Interviewer: An aromatic ring, a phenylalanine, sits in the helical patch where a nanobody meets our target, an acyl carrier protein from Paracoccaceae.

The target sequence is: MTGNSTDLCELIRAVLSEAVGSDLGPEDDFFAAGGDSLAAEQVLAALSTRLSRPVEGWMLLDHPTATSLAAALSATR

The starting nanobody is: QVQLVESGGGLVQAGGSLRLSCTASGYTGTPNIMAWYRQAPGKERELVAAIFNDGVIFYADSVKGRFTISRDNTKNTVSLQMDSLKPEDTAVYYCNARIIDTGRGIVYDFWGQGTQVTVSS

Structure prediction before any mutation:
């Protein structure tokens, strides 16, 4: 899978969707969809592993949609 | 109407400590997440620390080991103990509460007016 921001956004969308147990769009807010502290921890662990880079809790809190988190991760590291 | 009021800011010497406090009034439930953000002149607002209603905590890397967030869910109060303060901690600190309505899929964000923290060298 080639790593561009569209591919990254879809990866994040899928991980967010799995953690909340419903199909989220790329602009759907993870917390609004039922993402709690446990789901947040699962997302952070899954993304850190899948991307081979740390994804920290403050990133998810500040960028709670697949689109926004993909943009934040693409802008650095 | 939810209102957030911060207190505890001020001027302190580098290496000193301050404790910020914020109470969310006008809401009978428990906010899902309470947090402190800060904004220094010429910089973007950044998360400092957040605490979920179940006690799970996230810190920014820059404050880990120096700052401690806590909350009292019965009073909807969040506090930030700031130790070993540095000049780069100088900023306006804002209290934030997130109330999540999963039934409607809505996040309500409430913000305080901010309290100034100034750390002199």
């Amino acid at each position: 899978m080639t790593g561009n921001s569209t591919d990254l956004c879809e990866l994040i969308r899928a991980v967010l969707s799995e953690a909340v147990g419903s199909d989220l769009g790329p602009e759907d807010d993870f917390f609004a969809a039922g993402g709690d502290s446990l789901a947040a921890e699962q997302v952070l662990a899954a993304l850190s592993t899948r991307l081979s880079r740390p994804v920290e809790g403050w990133m998810l809190l500040d960028h709670p949609t697949a689109t926004s988190l993909a943009a934040a991760l693409s802008a650095t590291r | 109407q939810v209102q957030l009021v911060e207190s505890g800011g001020g001027l302190v010497q580098a290496g000193g400590s301050l404790r910020l406090s914020c109470t969310a009034s006008g809401y009978t439930g428990t906010p899902n997440i309470m947090a402190w953000y800060r904004q220094a002149p010429g910089k973007e607002r950044e998360l400092v620390a957040a605490i979920f209603n179940d006690g799970v905590i996230f810190y920014a890397d820059s404050v880990k080991g120096r700052f401690t967030i806590s909350r009292d869910n019965t009073k909807n109060t969040v506090s930030l103990q700031m130790d070993s303060l540095k000049p780069e901690d100088t900023a306006v600190y804002y209290c934030n509460a997130r109330i999540i309505d999963t039934g409607r899929g809505i996040v309500y964000d409430f913000w305080g007016q901010g309290t100034q923290v100034t750390v002199s060298s």

How do they fit together?

Designer: All structures and effects here come from computer prediction, and real binding may differ. Numbering is sequential along each chain, without an antibody scheme. That ring, target Phe31, touches binder Ile33 in CDR1, Phe52 in CDR2, and Ile100 and Val107 in CDR3. Binder Phe58 covers target Glu41, Leu44, Gly57 and Leu61. Binder Asp54 hydrogen-bonds to target Ser37, and binder Arg98 to the backbone of target Leu61.

Interviewer: What does Phe52Leu + Asp54Lys + Tyr59Asp do in CDR2?

Designer: Predicted affinity decreases sharply. Leu52 keeps target Phe31 and reaches Asp36, but leaves Ser37 and Leu61. Lys54 drops the hydrogen bond to target Ser37, and Asp59 loses a faint touch on target Trp58. Uncovering the serine may be the main cost.

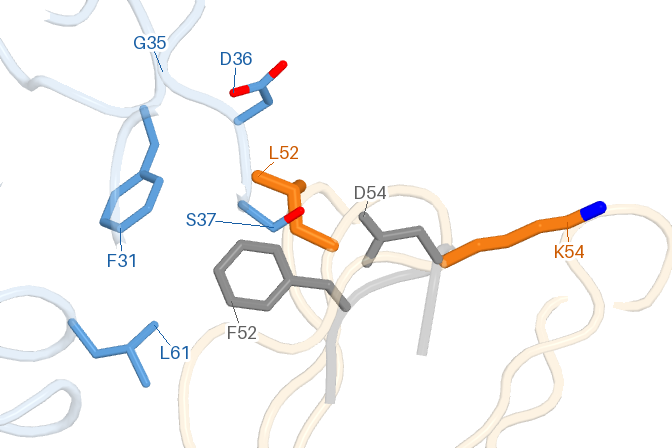
Phe52Leu + Asp54Lys near target Phe31, Asp36 and Ser37, with old side chains gray, new ones orange and target residues blue. Here and below, any dashes link polar atoms that lie close in one sampled model; the description keeps to bonds found in a majority of the models.

Interviewer: And Ile100Val + Gly105Ser in CDR3?

Designer: Predicted affinity increases, making this the current lead. Val100 meets target Phe31 as isoleucine does, and position 105 still grazes target Ala32, so the contacts don't explain the gain.

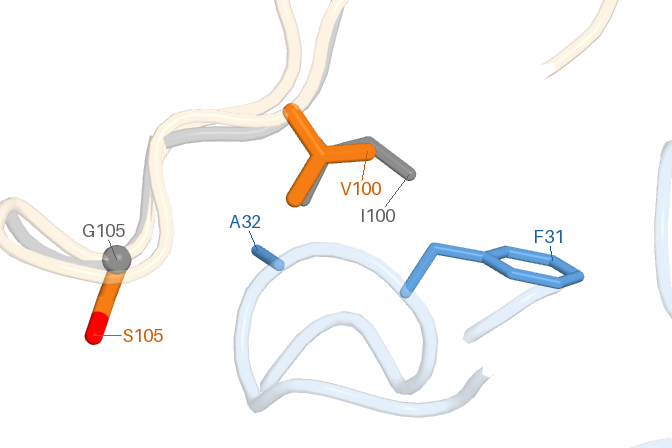
Ile100Val + Gly105Ser beside target Phe31 and Ala32.

Interviewer: What about Gly55Arg + Val100Arg + Thr102Gly?

Designer: There is a large decrease in predicted affinity, and the binder shifts. Arg55 adds hydrogen bonds to the target backbone, Arg100 trades target Phe31 for a salt bridge with Asp29, and Gly102 loses its light contacts. Binder Phe52, Asp54 and Val56 all leave target Ser37, which the new bonds apparently cannot offset.

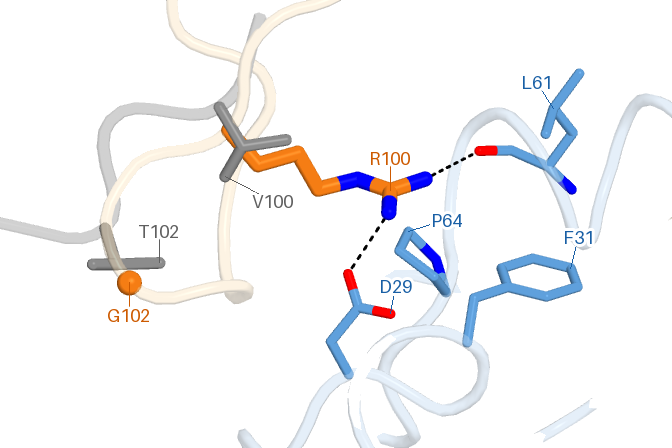
Val100Arg + Thr102Gly near target Asp29, Phe31 and Leu61, with the old binder laid onto the new pose.

Interviewer: How does Thr102Val + Ile106Val + Asp109Asn fare?

Designer: It increases predicted affinity and becomes the current lead. Val102 settles against target Gly34, which threonine only brushes; a methyl may suit that spot better than a hydroxyl. Val106 still skims target Ala32 and Asn109 has no stable partner, but any of the three could contribute.

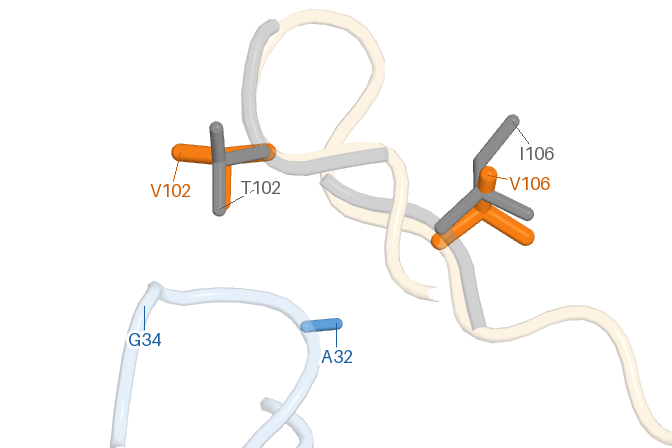
Thr102Val + Ile106Val near target Ala32 and Gly34.

Interviewer: Ile57Leu + Val102Arg + Val107Thr?

Designer: Predicted affinity decreases steeply. Position 57 stays clear of the target, and Arg102 still meets target Gly34. Thr107 exchanges valine's packing against target Phe31 and Ala32 for a hydrogen bond to the Ala32 backbone, probably a poor trade on a nonpolar patch.

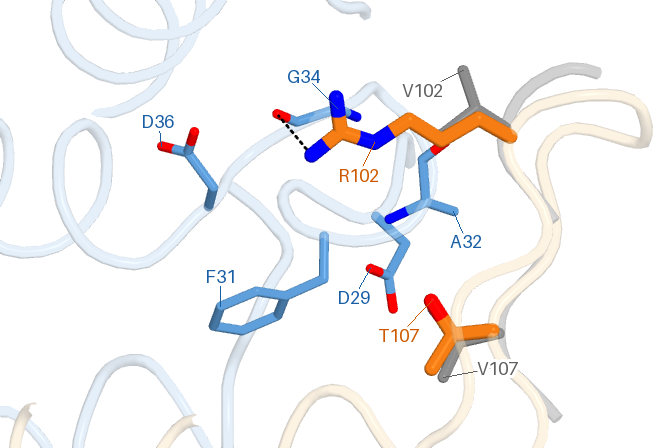
Val107Thr + Val102Arg by target Phe31, Ala32 and Gly34.

Interviewer: What happens with Tyr59Ile + Val100Asp + Val107Thr?

Designer: Again, predicted affinity decreases greatly. Thr107 holds target Phe31 and Ala32 only loosely, while Asp100 presses a charge against that ring, where shedding water is likely costly. Ile59 loses its touch on target Trp58, and a salt bridge between binder Lys64 and target Glu56 disappears.

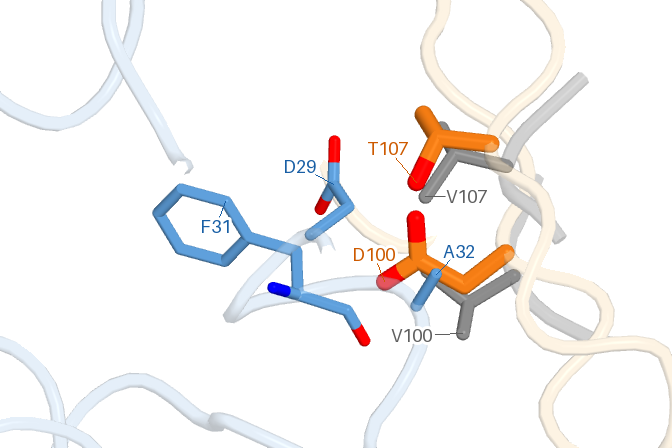
Val107Thr + Val100Asp near target Asp29, Phe31 and Ala32.

Interviewer: And Asp54Glu + Val100Ala?

Designer: Predicted affinity decreases. Glu54 keeps the hydrogen bond to target Ser37, but its longer side chain brings negative charge near target Asp36, suggesting repulsion. Ala100 retains a slight touch on target Phe31 and loses Ala32.

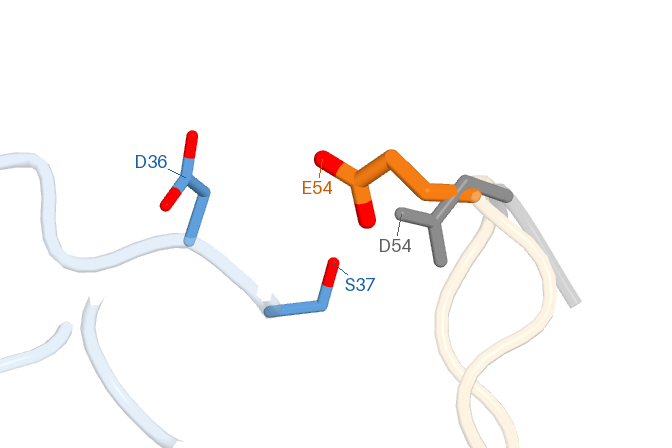
Asp54Glu beside target Asp36 and Ser37.

Interviewer: What comes of Asn53Ile + Tyr59Gly?

Designer: An increase in predicted affinity, so both changes join the current lead. Position 53 has no lasting target contact before or after, and position 59 still just brushes target Trp58. Binder Lys64 even loses its salt bridge to target Glu56. The contacts leave this gain unexplained.

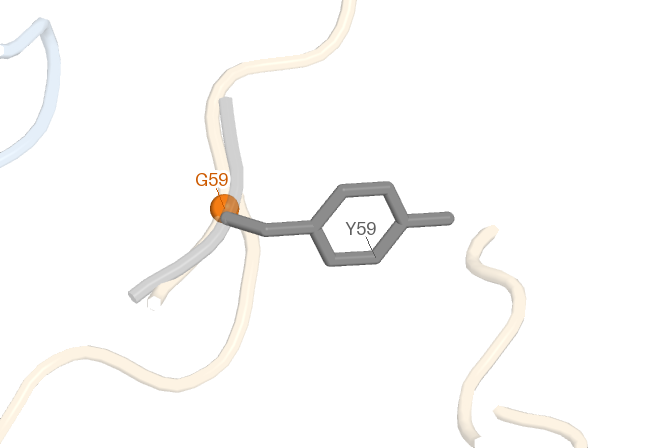
Tyr59Gly, with no target residue near enough to be drawn.

Interviewer: How about Asp54Phe + Val102Leu + Val107Ala?

Designer: Predicted affinity decreases markedly. Phe54 cannot hydrogen-bond to target Ser37, and Ala107 no longer reaches target Phe31. Leu102, like valine in the current lead, only skims the target around Gly34. The two lost contacts are the likelier causes.

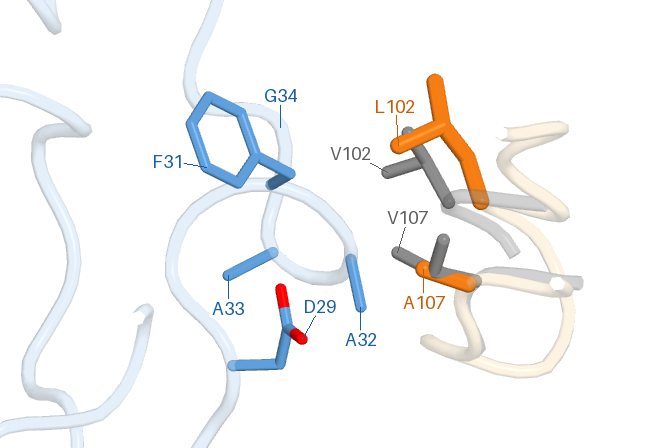
Val107Ala + Val102Leu near target Phe31, Ala32 and Gly34.

Interviewer: Ile33Asp + Gly59Ala?

Designer: Predicted affinity decreases heavily, and the model cannot place the binder reliably. Ile33 lies against target Phe31 and Leu61 in the current lead, so a charge there is plausibly disruptive. Position 59 is peripheral, though its share is unknown.

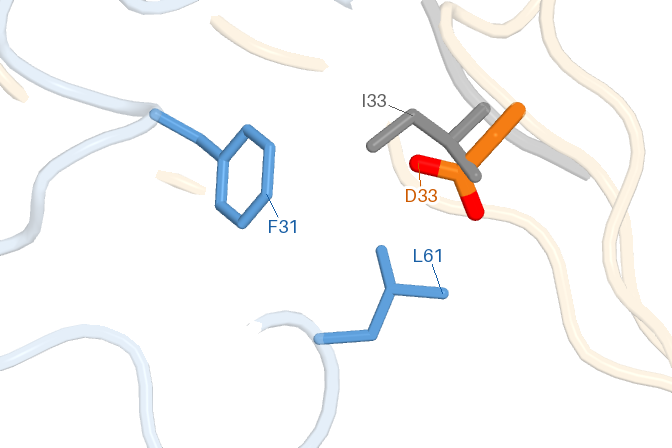
Ile33Asp with target Phe31 and Leu61.

Interviewer: What does Phe52Met + Phe58Leu give?

Designer: A decrease in predicted affinity. Met52 keeps target Ser37 but slips from Phe31 toward Asp36. Leu58 retains target Gly57 and Leu61 while giving up Ala40, Glu41 and Leu44. Neither seems to cover this surface as a flat ring does.

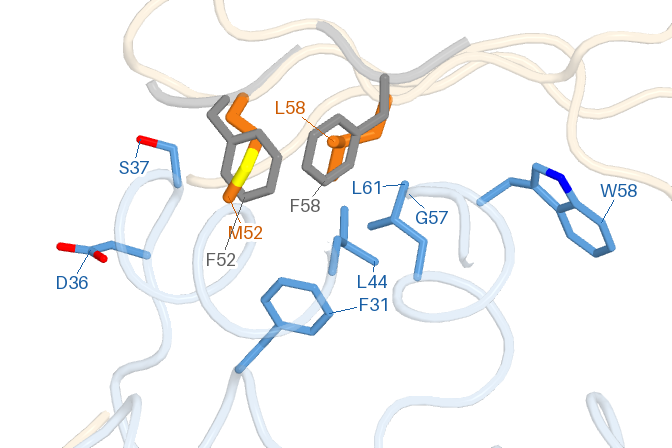
Phe58Leu + Phe52Met among target Phe31, Ser37, Leu44 and Leu61.

Interviewer: And Phe52Leu + Ser105Lys?

Designer: Here predicted affinity decreases too. Leu52 keeps target Ser37 but loses Phe31, and Lys105 grazes target Ala32 just as serine does. Binder Arg98 gains a salt bridge to target Asp62, apparently too little to replace the contact between rings.

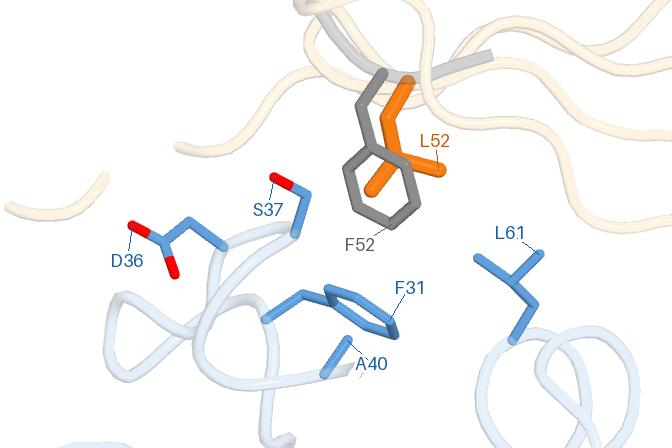
Phe52Leu near target Phe31, Ser37 and Leu61.

Interviewer: What about Ile33Leu + Arg98Phe + Val106Thr?

Designer: The decrease in predicted affinity is large, with the pose too uncertain to read. Phenylalanine cannot make Arg98's hydrogen bond to the target Leu61 backbone, and leucine reshapes the contact with target Phe31 and Leu61. Either could matter more than Thr106 at the rim.

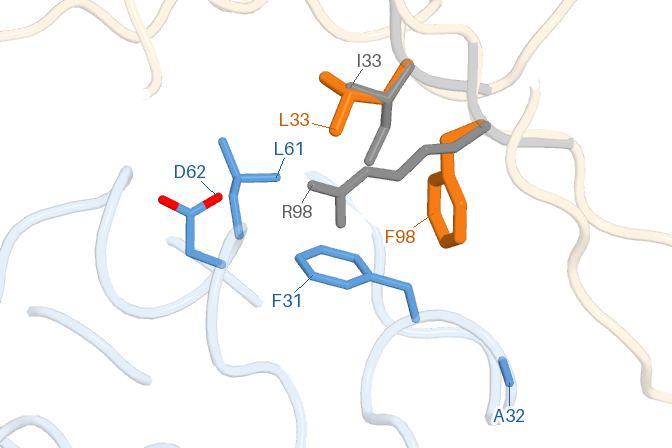
Arg98Phe + Ile33Leu near target Phe31, Leu61 and Asp62, with the variant laid onto the earlier design's pose.

Interviewer: How does Ser105Arg + Asn109Arg do?

Designer: Predicted affinity is essentially unchanged, so the current lead stays. Arg105 goes from serine's light touch to a salt bridge with target Asp28, a hydrogen bond to Ser22 and packing against Ala33. Arg109 makes only glancing contacts. Such edge interactions may be worth little when water competes for them.

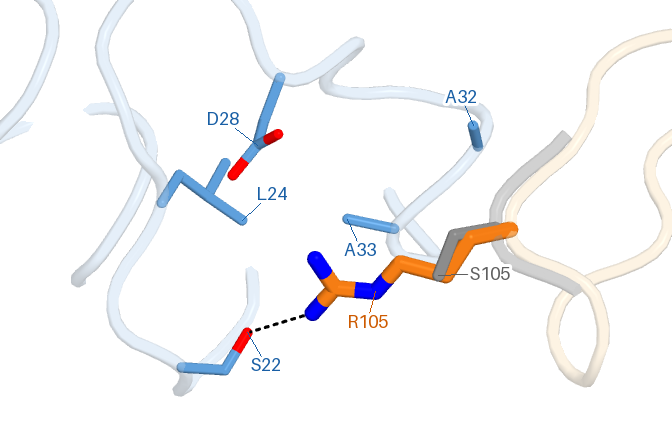
Ser105Arg with target Ser22, Asp28 and Ala33.

Interviewer: Ile33Phe + Val107Thr?

Designer: Predicted affinity decreases substantially. Phe33 preserves isoleucine's contacts with target Phe31 and Leu61, but Thr107 loosens from target Phe31 and Ala32. Every design with that threonine fares badly, which makes it suspect, although it never appears alone.

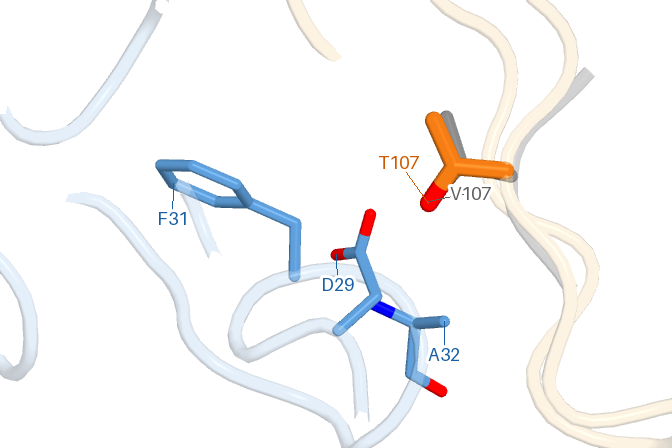
Val107Thr near target Asp29, Phe31 and Ala32.

Interviewer: What follows from Phe52Gly + Val100Arg + Ser105Ala?

Designer: A steep decrease in predicted affinity. Gly52 abandons target Phe31 and scarcely reaches Ser37, while binder Ile33 loses target Leu61. Arg100 gains a hydrogen bond to the target Ala32 backbone, and position 105 still skims that residue. Removing the ring probably leaves a hollow that neither fills.

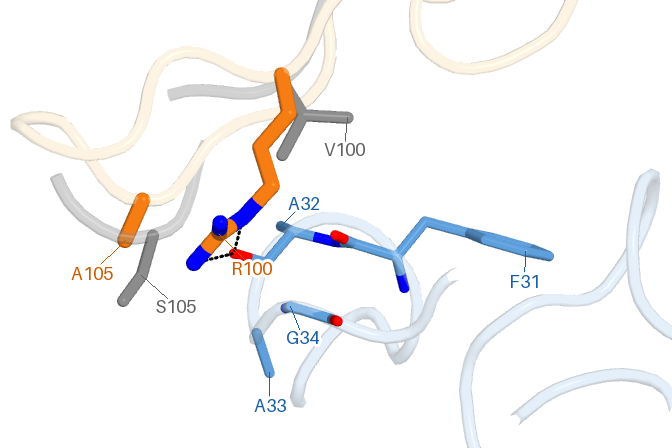
Val100Arg + Ser105Ala near target Phe31, Ala32 and Gly34.

Interviewer: And Asp54Ala + Phe58His + Val106Leu?

Designer: Predicted affinity decreases by a wide margin. Ala54 forfeits the hydrogen bond to target Ser37. His58 makes one to target Glu41 but releases Ala40 and Leu44, suggesting that broad nonpolar cover matters more. Leu106 stays marginal beside target Ala32.

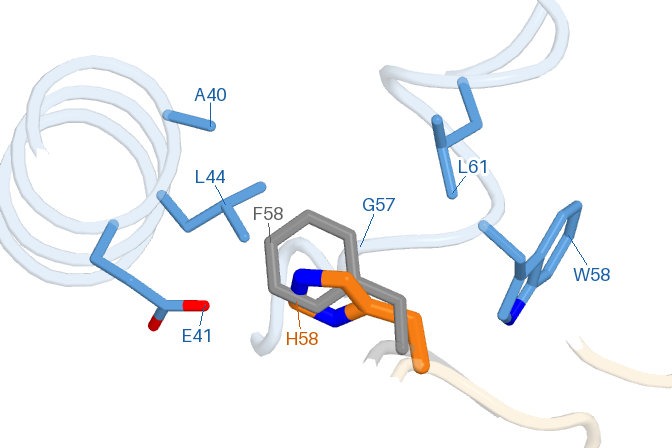
Phe58His among target Ala40, Glu41, Leu44 and Leu61.

Interviewer: What about Phe52His + Asp101Tyr?

Designer: Predicted affinity decreases sharply, and no dependable pose emerges. Histidine's smaller, polar ring may be a poor substitute against target Phe31. Tyr101 also adds bulk where aspartate just brushes target Ala32, so the cause is uncertain.

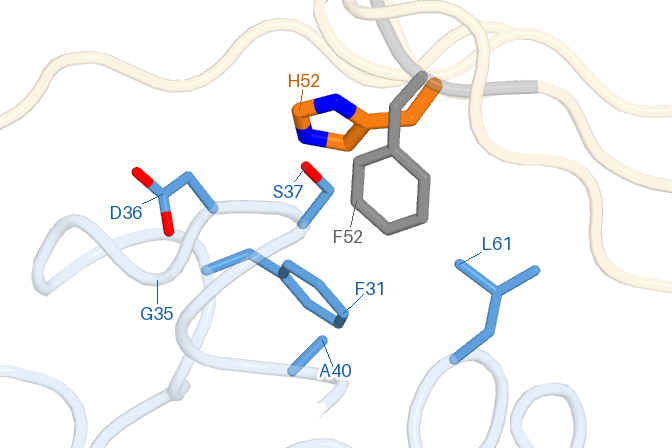
Phe52His near target Phe31, Ser37 and Leu61.

Interviewer: And Ile33Tyr + Arg98Thr + Val102Met?

Designer: This brings a large decrease in predicted affinity, with the binder's placement in doubt. Tyr33 could crowd target Phe31 and Leu61, and Thr98 is probably too short for arginine's backbone hydrogen bond. Met102 replaces only a light contact near target Gly34.

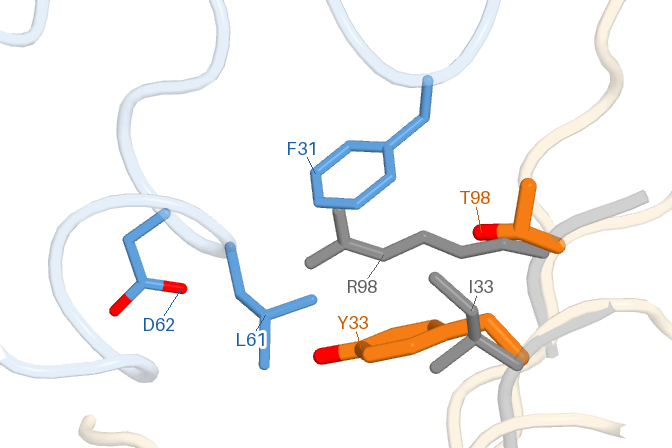
Arg98Thr + Ile33Tyr near target Phe31, Leu61 and Asp62, with the variant laid onto the earlier design's pose.

Interviewer: Which design is best overall?

Designer: The one carrying Asn53Ile + Tyr59Gly + Ile100Val + Thr102Val + Gly105Ser + Ile106Val + Asp109Asn. Its predicted affinity is far above the start's, and its interface is modelled with confidence.

Its sequence is: QVQLVESGGGLVQAGGSLRLSCTASGYTGTPNIMAWYRQAPGKERELVAAIFIDGVIFGADSVKGRFTISRDNTKNTVSLQMDSLKPEDTAVYYCNARIVDVGRSVVYNFWGQGTQVTVSS

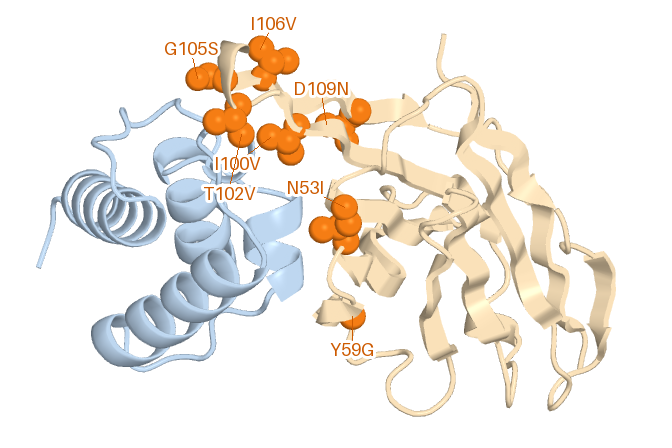
The final complex, with the target pale blue, the binder pale orange and side chains that differ from the start as orange spheres.

Interviewer: So what does this target want from a binder?

Designer: The predictions favor nonpolar cover over target Phe31 and Leu61: isoleucine at binder position 33, valine at 107, and phenylalanines at 52 and 58, the latter stretching to target Leu44. They favor keeping the binder's short Asp54 on target Ser37, its Arg98 on the Leu61 backbone, and its framework Tyr37 and Leu47 against target Asp62 and Trp58. The gains come around this core, including valines at binder positions 100, 102 and 106, though no change is tested alone.

They disfavor replacing either binder phenylalanine, putting polar or charged side chains at 33, 100 or 107, and extending an acid toward target Asp36. New hydrogen bonds and salt bridges do not rescue any design that gives up the central contacts.